# A helical minibinder on the surface of Ivy

The surface we are looking at belongs to Ivy, the inhibitor of vertebrate lysozyme from Gammaproteobacteria. It is a patchwork of loops, strand and helix, where aromatic rings sit among charged side chains, mostly acidic ones. A 78-residue minibinder lays two helices across it.

The target: MRILLFLFVVSSLPISAKTFEIRGFKNASQLIWDDNFKLHINEFFGSKSKQYFWANEKISDQVKAGFSGAPDQVKALGSNAYIVSACRHQSCDEKSAYITNGDLELFAIIAYHCENNSGEIEFCSDGQLVIFYKNVSAKDLLSNHLINWKDDHAPKAAVVFENIN

The starting binder: HRILRRILQRISAILLRLRRRIRRRIIELQEQRRENAENGSGESEEEREELRRRIRRAFRLYSILTRISYRIYKILQQ

Predicted structure:
């Protein structure tokens, strides 16, 4: 019983994901050209697929595409939190963001292909902020910064949380 | 190759215009669906299903063109 409980506890512990340090970068263009940042995006999302910017394909590729256009500067938010964002080339209303405080992290997008209550995909003209999290503490502590970011770009967008574990 | 880049840039511009046209069409079809539901239009179940299929096909086409446009963009950045 004690050995089985110990093994269960060890196997149920989340693998601690390291955050990506962004303070040394000026803007999103420097980040998306960095192979280690692209690798971090791949590791965060794995092979999961969903329709956000386009057909049901890897979320990681869509998040990278949201960093491919006009870059924003890396911005300090206080409490050791930093945010960086950009938009999609030729579709700059669709955006990606990354936020971290060194210990916790979130990715987010602003997208206009929304899932309705019936699970069907439709075009949603007000947009949708999708916040991707692996750690509930990250969701709880950092999401307000992303909501503020959303209000600057798509103030009517609904907020959706996606657990990406 | 300058000639290849110019061709890809032209294709990208055409795809952008097509994507914008399809986006407008999707909005129109979704508005039609919304109006039919609100007005009690008397449309058959088959007519409702056909409108839903049209919307899904338009989204698929939009997604395909968007993915092609992104692939062209990546090539042009090399």
């Amino acid at each position: 019983m004690r050995i089985l409980l110990f093994l269960f506890v060890v196997s149920s512990l989340p693998i601690s994901a390291k955050t990506f340090e962004i303070r040394g970068f000026k803007n999103a263009s420097q980040l998306i050209w960095d192979d280690n940042f692209k690798l971090h995006i791949n590791e965060f999302f794995g092979s999961k697929s969903k329709q956000y910017f386009w057909a049901n394909e890897k979320i990681s590729d869509q998040v990278k595409a949201g960093f491919s256009g006009a870059p924003d500067q890396v911005k300090a938010l206080g409490s050791n939190a930093y945010i960086v964002s950009a938009c999609r080339h030729q579709s700059c209303d669709e955006k990606s963001a990354y936020i971290t405080n060194g210990d916790l992290e979130l990715f987010a997008i602003i997208a206009y292909h929304c899932e309705n209550n019936s699970g069907e995909i439709e075009f949603c003209s007000d947009g949708q902020l999708v916040i991707f999290y692996k750690n509930v503490s990250a969701k709880d502590l950092l999401s307000n910064h992303l909501i503020n970011w959303k209000d600057d770009h798509a103030p009517k967008a609904a907020v959706v949380f996606e657990n990406i574990n | 190759h300058r000639i290849l880049r110019r061709i890809l840039q032209r294709i990208s511009a055409i795809l952008l215009r097509l994507r914008r046209r399809i986006r407008r069409r999707i909005i129109e079809l979704q508005e039609q669906r919304r109006e039919n539901a609100e007005n009690g239009s008397g449309e058959s179940e088959e007519e409702r299903e056909e409108l839903r299929r049209r919307i899904r096909r338009a989204f698929r086409l939009y997604s395909i063109l968007t993915r092609i446009s992104y692939r062209i963009y990546k090539i042009l950045q090399q």

Every structure and outcome here comes from computational prediction, and none from an experiment. Each step mutates the reference, meaning the best binder so far.

## The Trp54 loop and the Phe123 strand

We begin in helix 2 with Ser63 to Gln. The serine rests against Ivy's Trp54 and Ala55 and hydrogen-bonds to the Ala55 backbone. The mutation is predicted to be harmless, and the reference stays. Glutamine only grazes the target, and polar contacts gained by the binder's Arg19 and Arg56 may offset that loss.

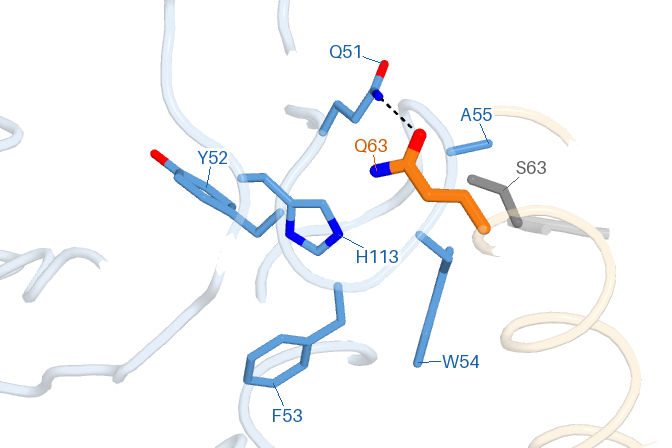
Ser63 to Gln near Ivy's Trp54 and Ala55, with the old side chain gray, the new one orange and target residues blue. Dashes in these pictures mark polar contacts in a single prediction; the text goes by what most predictions agree on, which may be fewer bonds.

Now take Arg23 to Phe, in helix 1. The arginine forms a salt bridge with Ivy's Asp93 and leans on its Phe123. This is computed to be unfavorable. The binder can no longer be placed with confidence, plausibly because a neutral ring cannot replace the charge pair.

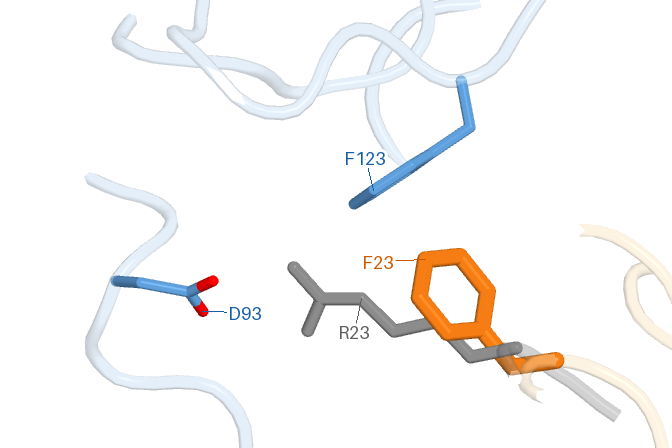
Arg23 to Phe, overlaid on the reference pose, with Ivy's Asp93 and Phe123.

Further along helix 1, Ile27 to Thr comes with Arg33 to Tyr. The isoleucine touches Ivy's Phe123, and the arginine pairs with its Glu122. Together they are predicted to be harmful. No reliable pose emerges, and the cause could be lost hydrophobic contact, lost charge or both.

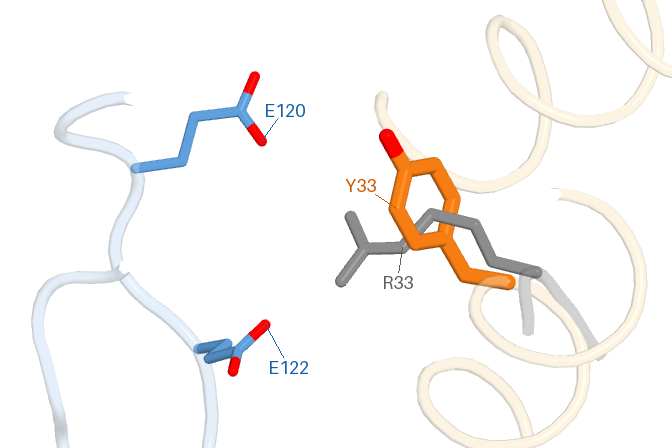
Arg33 to Tyr, overlaid on the reference pose, with Ivy's Glu120 and Glu122.

Arg56 to Lys alters a helix 2 residue that just brushes Ivy's Glu120. The prediction is neutral, so we keep arginine. Lysine finds no lasting partner, but there was probably little to lose.

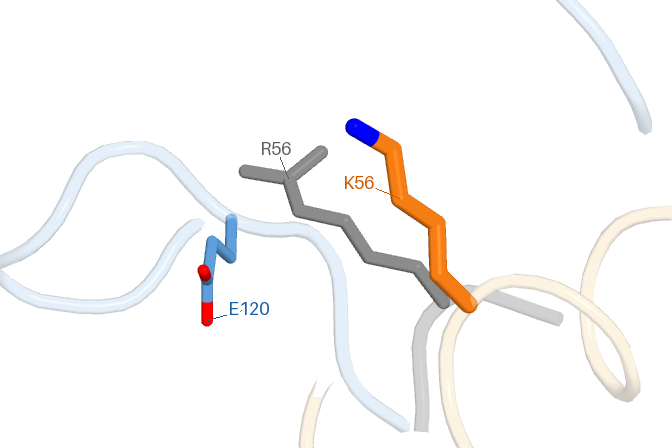
Arg56 to Lys beside Ivy's Glu120.

The next step combines Ile26 to Val, where helix 1 meets Ivy's Phe123, with Ser63 to Gln, beside its Trp54 and Ala55. The pair is computed to be favorable and becomes the reference. Valine still touches the ring, glutamine skims the loop, and the binder's Arg56 gains a salt bridge to Ivy's Glu120. Since Gln63 alone was neutral and also brought that bridge, valine seems to matter, alone or in combination, though the contacts do not show why.

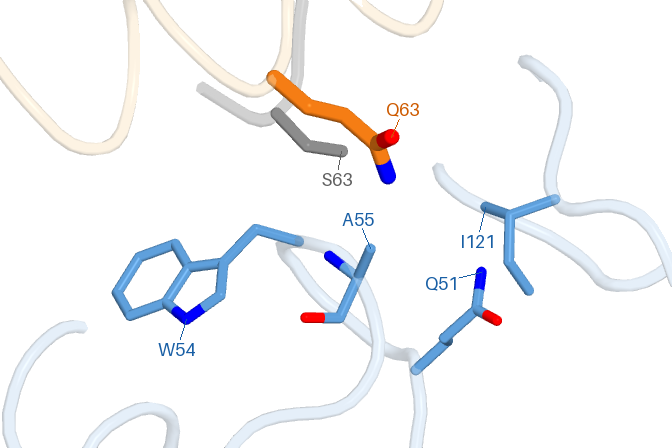
Ser63 to Gln among Ivy's Gln51, Trp54, Ala55 and Ile121.

## Around Ala65, Ser68 and Gln90

Consider Tyr70 to Trp, in helix 2, where tyrosine lies against Ivy's Trp54 and Ala65. This is predicted to be helpful, and we carry it forward. Tryptophan keeps those neighbors, reaches the target's Asp61, Lys64 and Ser68, and hydrogen-bonds to Asp61, which also pairs with the binder's Lys74. The larger ring probably covers this patch more fully.

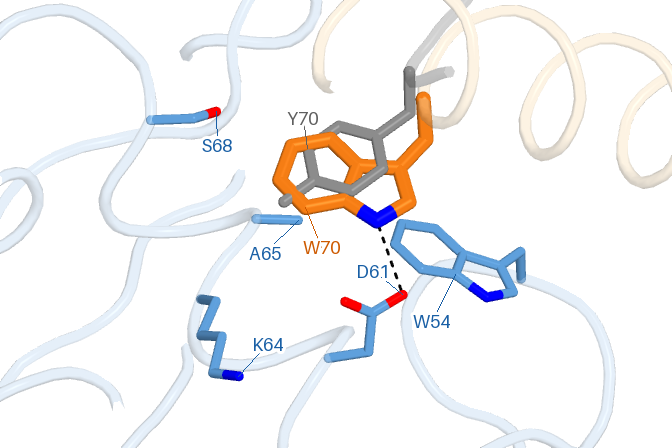
Tyr70 to Trp with Ivy's Trp54, Asp61, Lys64, Ala65 and Ser68.

Leu16 to Ile and Phe59 to Ala arrive together. The helix 1 leucine touches Ivy's Gln90, while the helix 2 phenylalanine sits against its His113, Ile121, Glu122 and Phe123. The result is computed to be strongly unfavorable, leaving the pose uncertain. Removing so large a ring likely leaves a gap, although neither mutation is tested alone.

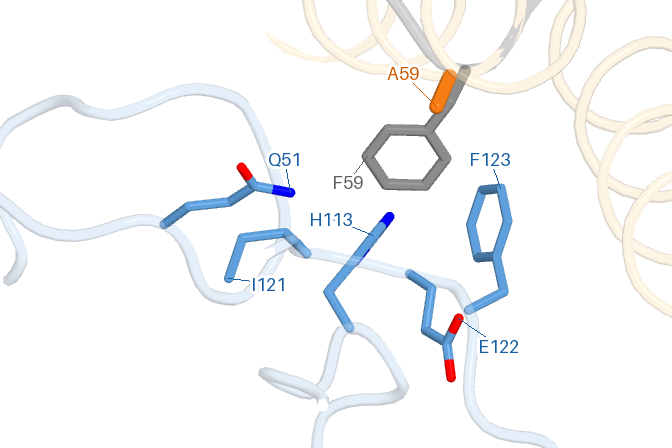
Phe59 to Ala with Ivy's His113, Ile121, Glu122 and Phe123.

Ser69 to Ala removes a hydroxyl from a helix 2 residue in faint contact with Ivy's Gln90. It is predicted to be harmful. Alanine makes no steady contact, and the binder's Tyr62 leaves Ivy's His113, but these small shifts do not clearly explain the result.

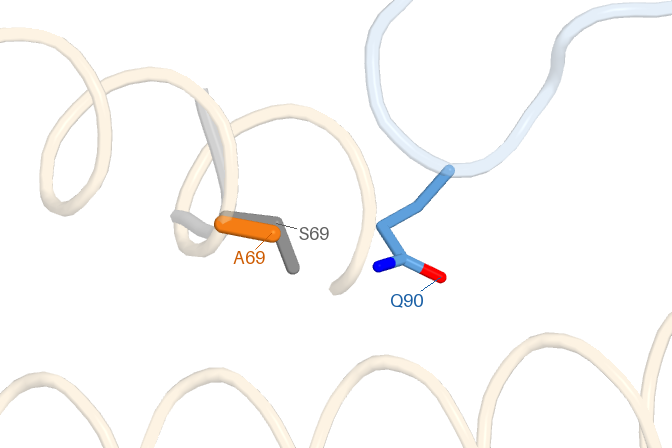
Ser69 to Ala near Ivy's Gln90.

One turn along comes Tyr73 to Met. Tyrosine nestles against Ivy's Ser68 and His89 and hydrogen-bonds to the Ser68 backbone. This step is computed to be unfavorable. Methionine keeps the packing without the bond, and the binder's Trp70 loses its own bond to Ivy's Asp61. The tyrosine may steady this end of the helix.

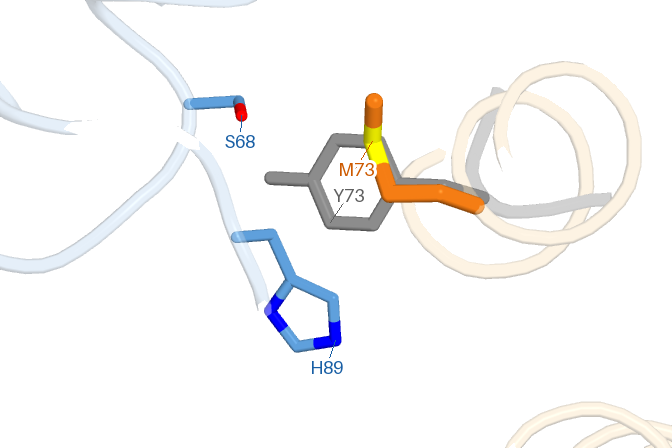
Tyr73 to Met against Ivy's Ser68 and His89.

## From Glu57 across to Phe123

Arg67 to Lys changes the helix 2 partner in a salt bridge with Ivy's Glu57. It is predicted to be harmless, and the reference is unchanged. Lysine preserves the bridge and also touches the target's Trp54, suggesting that either positive side chain serves.

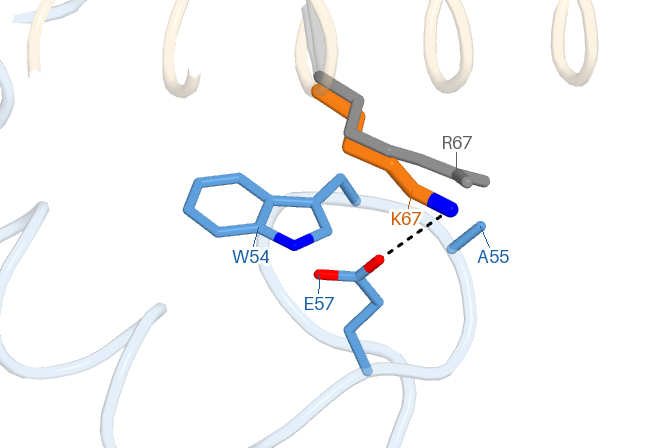
Arg67 to Lys with Ivy's Trp54, Ala55 and Glu57.

Next are Gln30 to Asn in helix 1 and Tyr62 to Phe in helix 2. Glutamine touches Ivy's Phe123 and hydrogen-bonds to its backbone, while tyrosine contacts Ivy's His113 and Phe123. The pair is computed to be neutral and is not kept. Asparagine loses steady contact, and phenylalanine shifts to the target's Ser91. New contacts elsewhere, including the binder's Ile22 on Ivy's Phe123, may compensate.

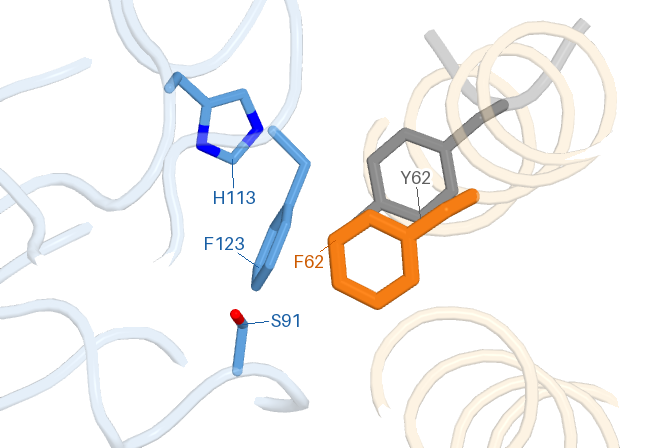
Tyr62 to Phe with Ivy's Ser91, His113 and Phe123.

What about Gln30 to Leu, replacing that same backbone-bonded glutamine? This is predicted to be very harmful. Leucine touches Ivy's Phe123 but cannot make the hydrogen bond. Asparagine also lost the bond, in a pair that was tolerated, so the trouble may be a nonpolar group beside polar backbone.

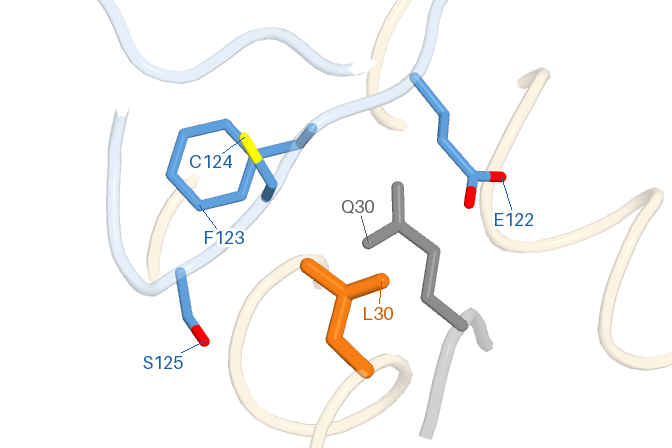
Gln30 to Leu beside Ivy's Glu122, Phe123, Cys124 and Ser125.

Arg23 to Phe now returns on the current reference, where arginine still meets Ivy's Asp93 and Phe123. It is computed to be strongly unfavorable. Again there is no dependable pose, consistent with the salt bridge helping to position helix 1.

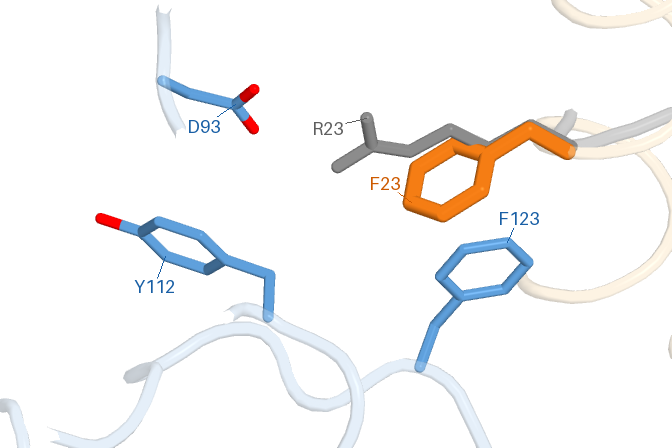
Arg23 to Phe, overlaid on the reference pose, with Ivy's Asp93, Tyr112 and Phe123.

Leu16 to Ala is paired with Phe59 to Met. Leucine contacts Ivy's Gln90, and phenylalanine covers its His113 and Ile121 through Phe123. This step is predicted to be helpful, and both mutations enter the reference. Alanine still meets Gln90, and methionine retains Ile121 through Phe123, although the binder's Trp70 lets go of Ivy's Asp61. A flexible hydrophobic chain may fit the strand better than a ring while filling space that alanine at 59 could not, but we cannot divide the credit.

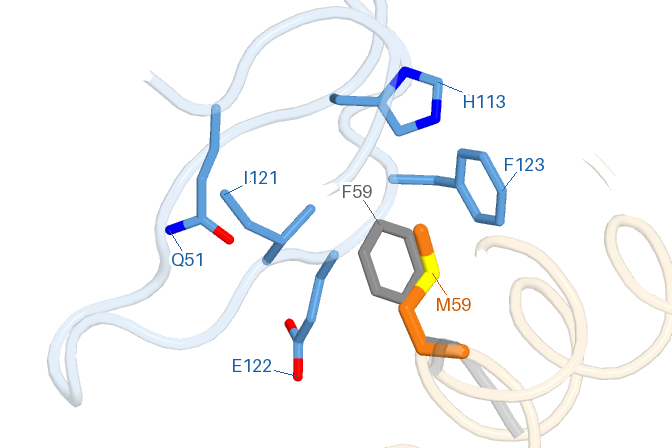
Phe59 to Met with Ivy's His113, Ile121, Glu122 and Phe123.

On this background we revisit Gln30 to Leu. Glutamine now rests on Ivy's Glu122 while bonding to its Phe123 backbone. The mutation is computed to be highly unfavorable. Leucine contacts Phe123 without the bond, and the binder's Ile27 loses that ring, again suggesting a poor site for a greasy side chain.

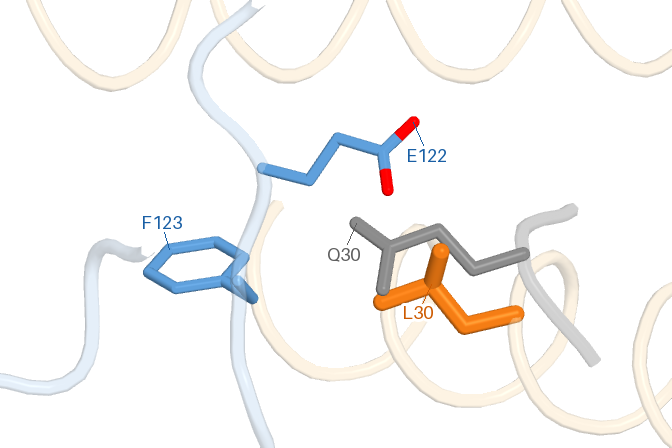
Gln30 to Leu with Ivy's Glu122 and Phe123.

## Between Trp54 and Arg88

Thr66 to Asp puts a charge in helix 2 where threonine lies against Ivy's Trp54. It is predicted to be helpful and is kept. Aspartate retains that contact, hydrogen-bonds to Trp54 and forms a salt bridge with Ivy's Arg88, which no longer sits close to the binder's Arg19. Replacing a nearby like charge with an opposite one probably explains the gain.

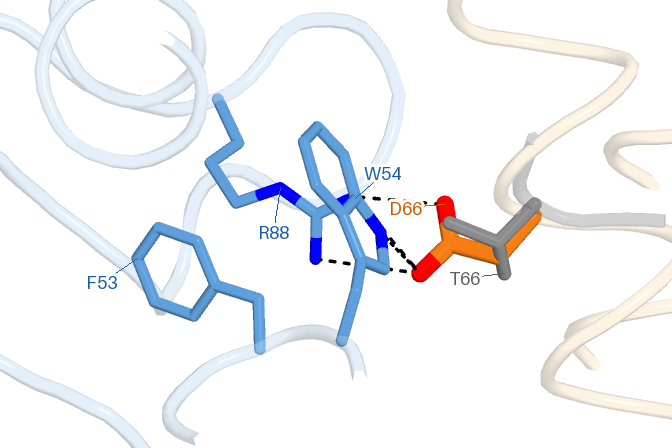
Thr66 to Asp with Ivy's Phe53, Trp54 and Arg88.

## The whole interface

The best design carries Leu16 to Ala, Ile26 to Val, Phe59 to Met, Ser63 to Gln, Thr66 to Asp and Tyr70 to Trp. It is computed to be far more favorable than the start, with a confidently predicted interface.

Its sequence: HRILRRILQRISAILARLRRRIRRRVIELQEQRRENAENGSGESEEEREELRRRIRRAMRLYQILDRISWRIYKILQQ

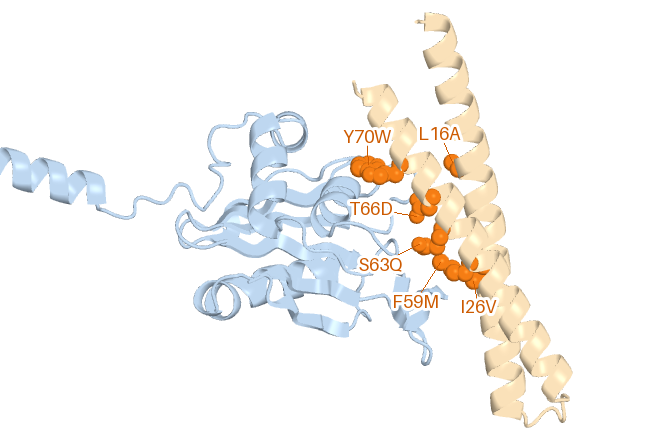
The final complex, with Ivy pale blue, the binder pale orange and the mutated side chains as orange spheres.

So what does Ivy want? Around its Phe123, the predictions favor hydrophobic cover from the binder's Val26, Ile27, Met59 and Tyr62, bordered by a polar Gln30. They favor complementary charges, with the binder's Arg23, Arg33 and Asp66 facing Ivy's Asp93, Glu122 and Arg88, respectively. Toward the end of helix 2, they favor a broad tryptophan at 70 and a hydrogen-bonding tyrosine at 73, while binder positions 56 and 67 accept arginine or lysine.

In the binder, the predictions argue against phenylalanine at 23, leucine at 30, alanine at 69 and methionine at 73. They also disfavor Thr27 with Tyr33, and Ile16 with Ala59, though that evidence applies only to the pairs.